User: What surface does this minibinder cover on its target, bacterial holo-[acyl-carrier-protein] synthase?

Target sequence: MIFGIGIDIIEVARIRKAYKKLGKRFLDGIYTEREQSFCLGRANFAEGLAARWAAKEAFLKALGTGHSRGVRWRDVEIIDNERSRPTIKVYGKPAALLGNRQVHLSISHLEDIATAIVVIERE

Starting binder: SRPRGAVRLLKALKEAGNQAELDRVAARVVRSFVSSDDMEGLLSLVRRMREAGMKEDAEHSWHQALRLMLSDR

Predicted starting complex, target first:
């Protein structure tokens, strides 16, 4: 049984502009250190950041909490080991709200656009 | 300054226990800084809120600002 579904799409240019304006403060507001290190080590770092933003937003939509107090994008971490599909690790308030439910993530992106879909199963 | 005056008002609302009005005012102030592309003002607002002991409100305002920059169309 499905608990929730979320989808998000973002223009990569929006990530690039926000990073240019705010630098590390932008990154720290959304991404874990592991996510930052992985993305910034690549030439197309903005695509990786955009994909992770879309995944975090899709997850929060699927969870159904919206952007209530105590919900942080950093509490939704995208794990990518290059050998398998990316997965989501959740901390803090989002983790408490998720409980033991299974989470499925799919990401797709072009140079200009990233999108993600998240499906959360019922317990 | 605009950030200092805004935080003074927000702190007064917090001390009065009026969280609903605090949230409304903070959202309007954040949108104003973002729409005018005043990143230094936005950063000053969040910093001053934290210094004023409004750490949870500051985090929420920062969250809203980032969301406006990335998702608002």
């Amino acid at each position: 049984m499905i608990f929730g579904i979320g989808i998000d799409i973002i223009e990569v240019a929006r990530i690039r502009k926000a990073y240019k304006k705010l630098g590390k403060r932008f990154l720290d507001g959304i991404y874990t250190e592991r996510e930052q290190s992985f993305c910034l080590g690549r030439a197309n770092f903005a695509e990786g950041l955009a994909a992770r933003w879309a995944a975090k937003e899709a997850f929060l939509k699927a969870l159904g909490t919206g952007h209530s107090r105590g919900v942080r994008w950093r509490d939704v971490e995208i794990i990518d080991n290059e050998r398998s599909r990316p997965t989501i690790k959740v901390y803090g308030k989002p983790a408490a709200l998720l409980g033991n439910r299974q989470v499925h993530l799919s990401i797709s992106h072009l140079e200009d656009i990233a999108t993600a879909i998240v499906v959360i199963e019922r317990e | 300054s605009r950030p200092r005056g805004a935080v003074r008002l927000l702190k007064a609302l917090k001390e009065a226990g009026n969280q609903a009005e605090l949230d409304r005012v903070a959202a309007r102030v954040v949108r104003s800084f973002v729409s005018s592309d005043d990143m230094e003002g936005l950063l000053s607002l969040v910093r001053r809120m934290r210094e004023a002991g409004m750490k949870e409100d500051a985090e929420h305002s920062w969250h809203q600002a980032l969301r406006l920059m990335l998702s608002d169309r």

Reply: It covers a mostly helical face and a neighboring loop. The target's I10, I15, L22, F26, I30, W53 and W73 provide hydrophobic surface, with R14, K21, R25 and R69 adding positive charge. The binder meets these mainly with its third and fourth helices. All structures and outcomes here come from computation, not measurement.

User: How does the binder swap M69D, in the fourth helix, fare?

Reply: It scores far below the starting design. Methionine lies against the target's L22, and its backbone hydrogen-bonds to R14. Aspartate trades both for a salt bridge with the target's K21, while the binder's W62 loses contact with L22 and R25. New contacts elsewhere, including a bridge from the binder's R67 to the target's E57, probably cannot make up for the lost hydrophobic cover.

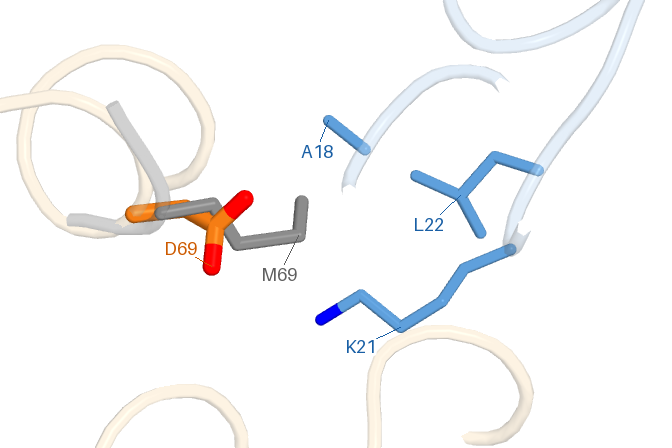
M69D near the target's A18, K21 and L22, with the old side chain gray, the new one orange and target residues blue. Only one of the repeated predictions is pictured each time, with dashes for its possible hydrogen bonds; the description keeps to bonds found in a majority of the models.

User: What about H63I, in the same helix?

Reply: This variant scores about level with the start, which remains the running best. Histidine hydrogen-bonds to the target's H67 and V71 backbone and rests against H67 and W73. Isoleucine cannot make those side-chain bonds, but lies against the target's R72 and W73, and the binder's E59 also reaches R72. The histidine's bonds appear replaceable.

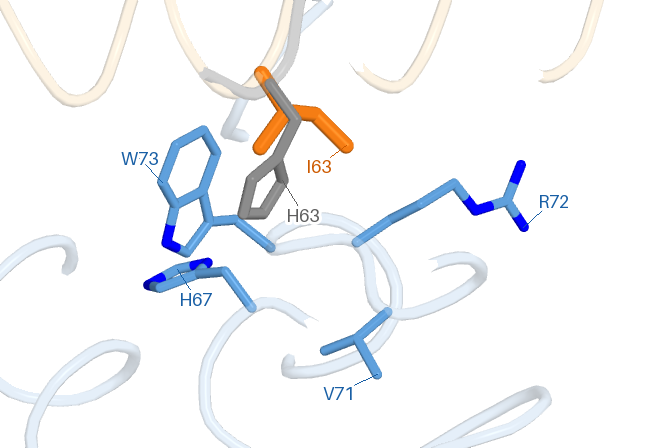
H63I with the target's H67, V71, R72 and W73.

User: And L70F, near the end of that helix?

Reply: It scores below the running best. Leucine nestles among the target's I10, R14, I15, F26 and W53. Phenylalanine keeps them all and adds A18, and salt bridges appear elsewhere, but the binder's M39 loses the target's K21 and W62 loses L22 and R25. The larger ring may shift how the binder sits.

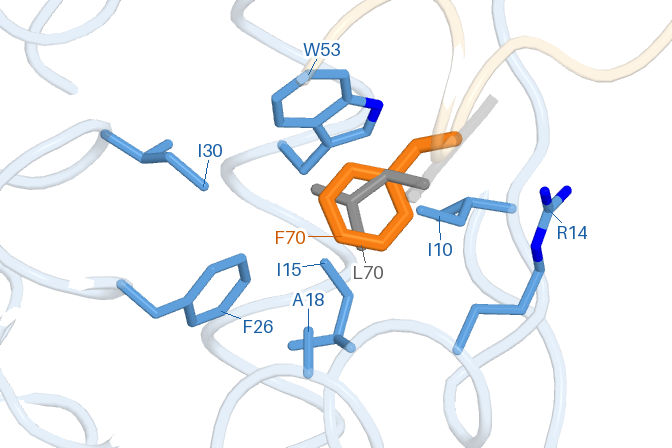
L70F among the target's I10, R14, I15, A18, F26, I30 and W53.

User: What does L70H do?

Reply: It drops far below the running best. Leucine's snug fit gives way to a prediction with no reliable placement of the binder, so there are no new contacts to interpret. A polar ring is plausibly a poor match for this largely greasy pocket.

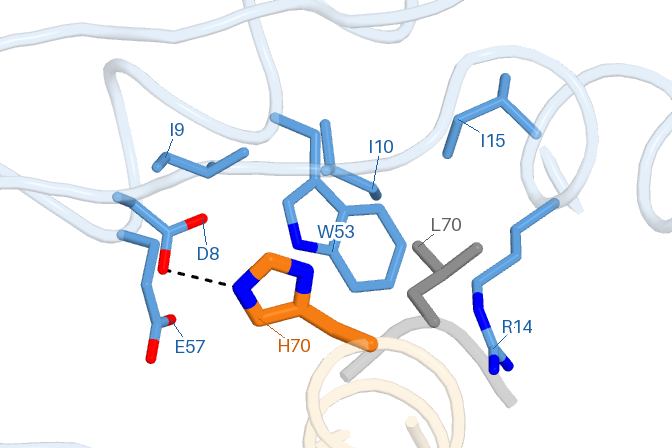
L70H with the target's D8, I9, I10, R14, I15, W53 and E57.

User: How about L43D, in the third helix?

Reply: The score is essentially unchanged, so leucine stays. It touches the target's L22 and R25, whereas aspartate gives up L22 and forms a salt bridge with R25. Among other shifts, the binder's W62 also loses L22. The charge pairing may roughly offset the lost packing.

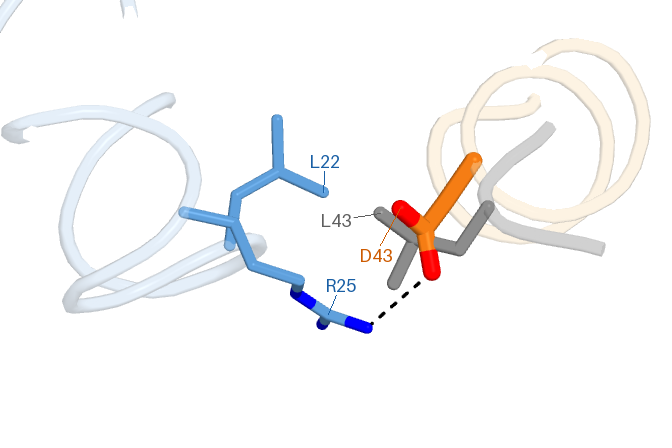
L43D beside the target's L22 and R25.

User: What happens with H63R?

Reply: It scores above the start and becomes the running best. Arginine keeps the contact with the target's W73 but loses histidine's hydrogen bonds to H67 and the V71 backbone. Arginine can lie favorably against an aromatic ring, though the contacts alone do not explain the gain.

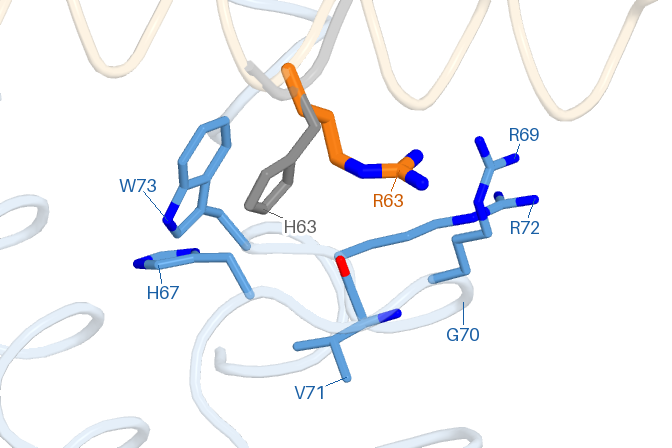
H63R with the target's H67, R69, G70, V71, R72 and W73.

User: With H63R in place, how does L43F do?

Reply: Below the running best. Phenylalanine touches the target's L22 and R25, just as leucine does. The rigid ring may fit less comfortably, but the unchanged partners leave the cause open.

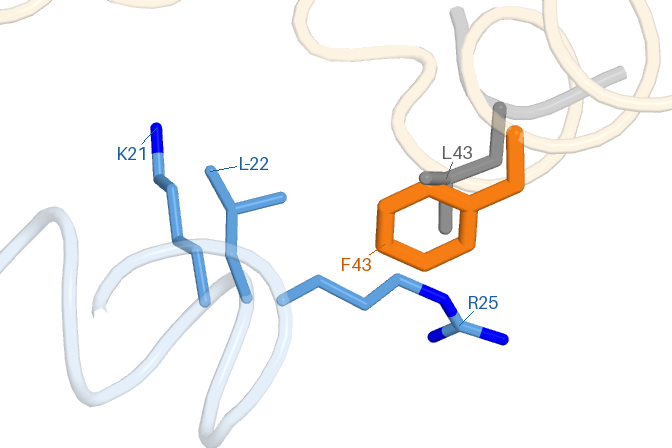
L43F near the target's K21, L22 and R25.

User: And D37L, in the loop before the third helix?

Reply: This variant scores below the running best. Aspartate forms a salt bridge with the target's K21, while leucine finds no lasting partner. The binder's R63 picks up the target's R72, but that apparently does not repay the lost charge pair.

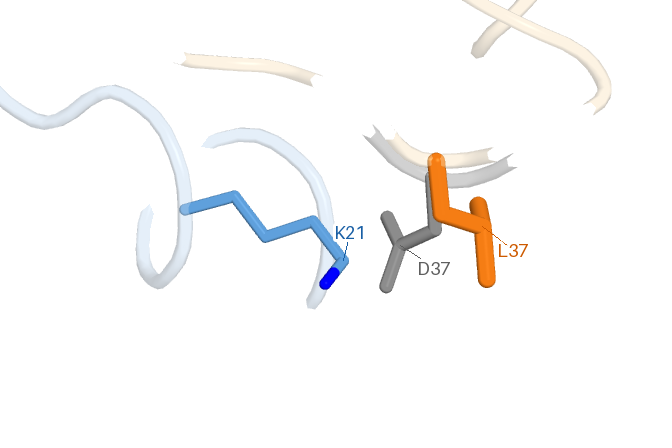
D37L beside the target's K21.

User: What about H60E, in the fourth helix?

Reply: It scores on a par with the running best and is not kept. Both side chains rest against the target's R69, and the binder's R63 gains a contact with the target's H67. Glutamate forms no salt bridge despite its charge, perhaps because the binder's D23 and D57 already pair with R69 from the outset.

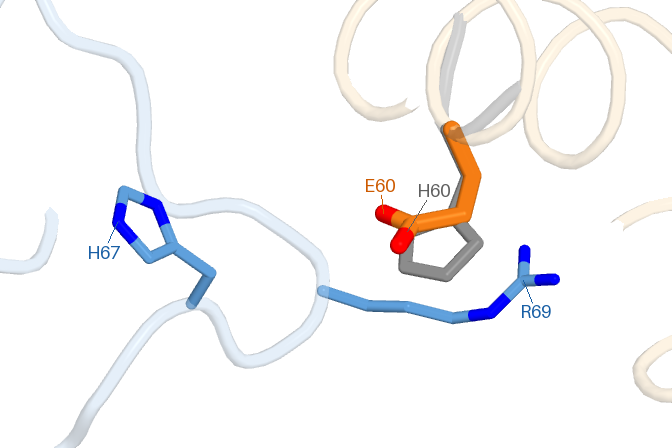
H60E with the target's H67 and R69.

User: How does L70Y fare?

Reply: Far below the running best. As with histidine, the binder can no longer be placed with confidence. Tyrosine brings both bulk and a hydroxyl to leucine's spot by the target's I10, I15, F26 and W53, and burying that polar group could be costly.

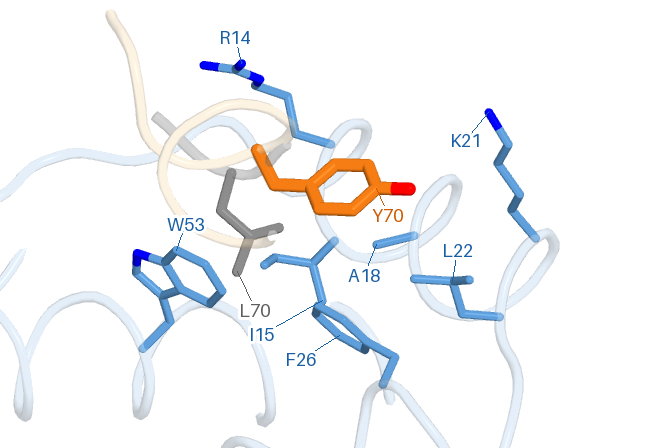
L70Y with the target's R14, I15, A18, K21, L22, F26 and W53.

User: And D72S, in the binder's tail?

Reply: The two designs score about the same, so aspartate remains. In the running best it forms a salt bridge with the target's R14. Serine only grazes the target's I9 and R14, while the backbone of the binder's M69 gains a hydrogen bond to R14. That bridge therefore seems dispensable.

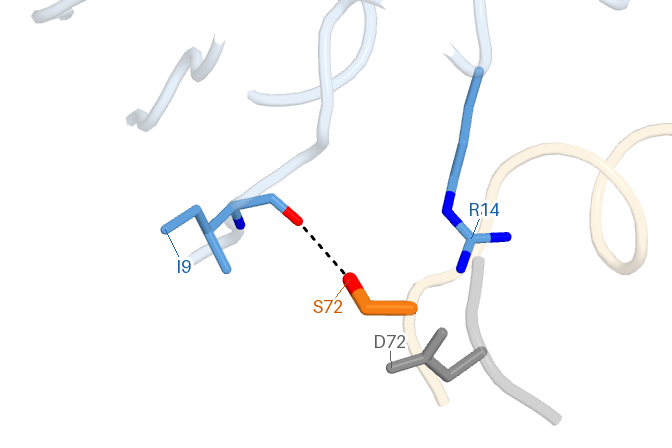
D72S near the target's I9 and R14.

User: What does R67W do in the fourth helix?

Reply: It scores above the running best and takes its place, so H63R/R67W carries forward. Arginine lies against the target's H67 and W73. Tryptophan keeps both, reaches W53 and hydrogen-bonds to E57. The binder's R63 also gains the target's R72, and the L70 backbone bonds to R14. The indole probably suits this spot because it offers a broad face to aromatic neighbors and an NH to the acid.

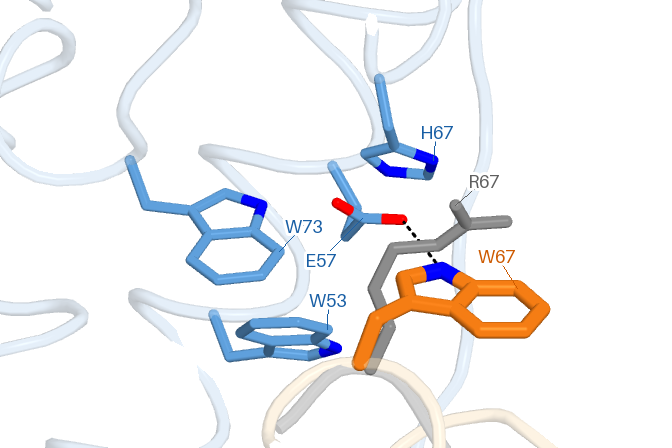
R67W among the target's W53, E57, H67 and W73.

User: How does L43F do on this background?

Reply: Again it scores below the running best. The ring keeps leucine's partners, the target's L22 and R25, and this time the binder's M39 loses K21. The repeated result suggests that extra bulk is unhelpful here.

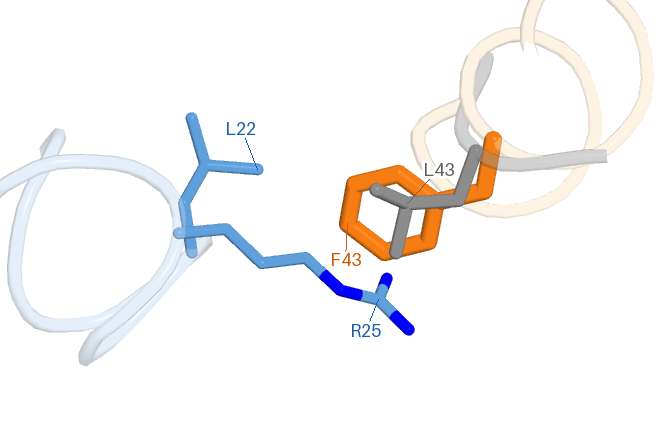
L43F against the target's L22 and R25.

User: What about R47D, one turn along the third helix?

Reply: It scores level with the running best and is not adopted. Arginine has no consistent target contact, while aspartate forms a salt bridge with the target's R25. However, the binder's L43 loses R25, and its R50 ends up near that same positive charge. These effects may cancel.

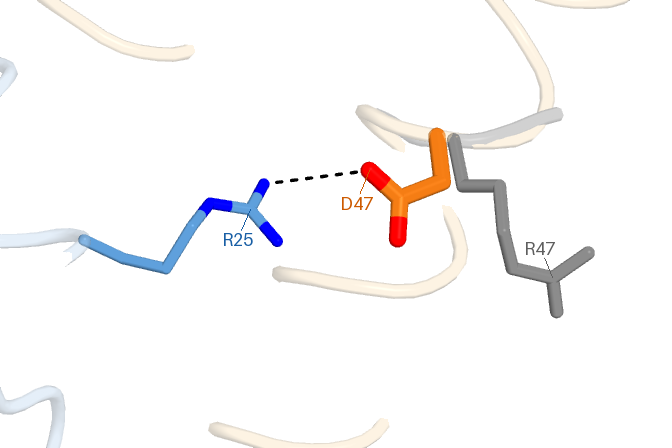
R47D beside the target's R25.

User: And L70M?

Reply: Methionine scores below the running best. It still touches the target's I10, R14, F26 and W53, but loses leucine's contact with I15 and the backbone hydrogen bond to R14. The binder's W67 also loses its bond to E57. Being hydrophobic seems insufficient, and leucine's branched shape probably matters.

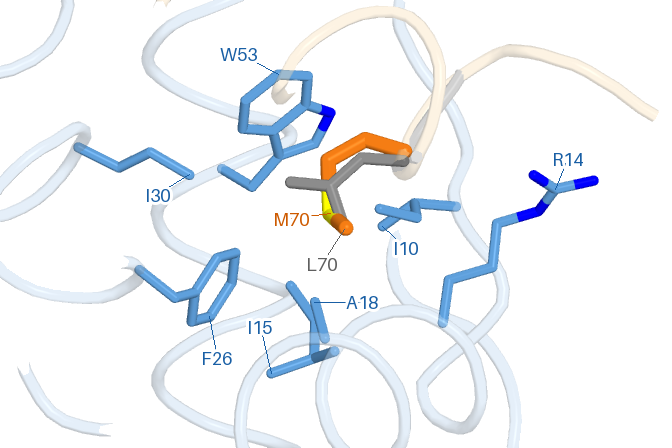
L70M among the target's I10, R14, I15, A18, F26, I30 and W53.

User: What happens with R4E, in the first helix?

Reply: The score hardly moves, and arginine stays. Neither side chain has a steady contact with the target, so reversing the charge presumably has little to act on.

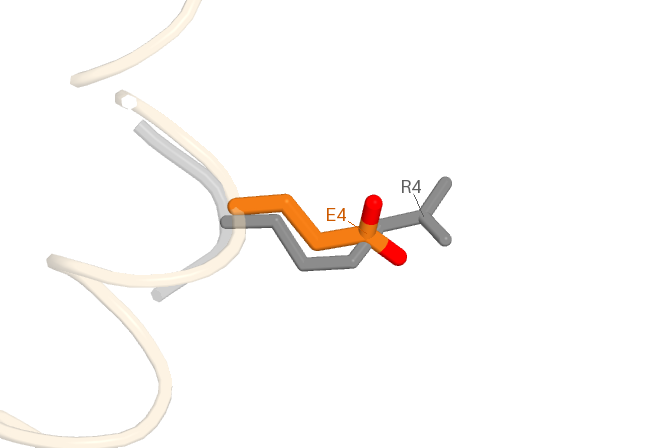
R4E, with no target residue close enough to be drawn.

User: Which design comes out best overall?

Reply: H63R/R67W, which scores above the start and has a confidently predicted interface. In this model, the binder's R63 lies against the target's R72 and W73 and hydrogen-bonds to the V71 backbone.

Final binder: SRPRGAVRLLKALKEAGNQAELDRVAARVVRSFVSSDDMEGLLSLVRRMREAGMKEDAEHSWRQALWLMLSDR

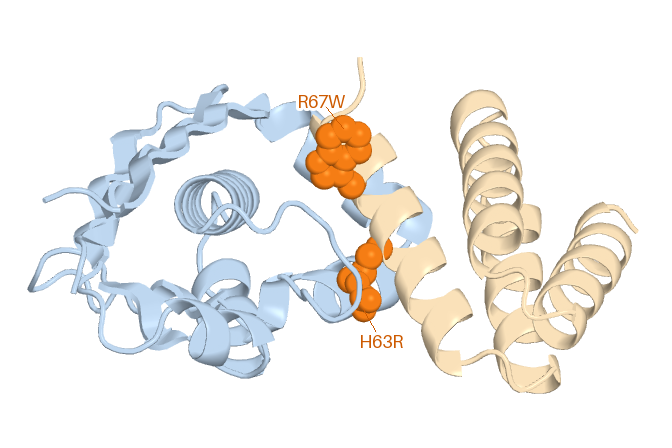
The whole final complex, with the target pale blue, the binder pale orange and side chains that differ from the start as orange spheres.

User: So what does this target want from a binder?

Reply: The predictions favor a fourth helix with well-fitted side chains. They favor leucine at binder position 70, in the pocket formed by the target's I10, I15, F26 and W53, and tryptophan at 67, spanning W53, H67 and W73 and bonding to E57. Arginine is preferred at 63, beside the target's W73, and methionine over aspartate at 69, by L22. The binder's M39, W62 and L66 complete the hydrophobic contact, though no swap tests them.

Around that core, the predictions favor keeping the binder's D37 paired with the target's K21, and accept leucine or aspartate at 43. Acids introduced at binder positions 4, 47 and 60 bring no predicted gain, so more negative charge is not automatically useful on this positive surface. The swaps to avoid are leucine at 37, phenylalanine at 43, phenylalanine or methionine at 70 and, above all, aspartate at 69 or a polar ring at 70.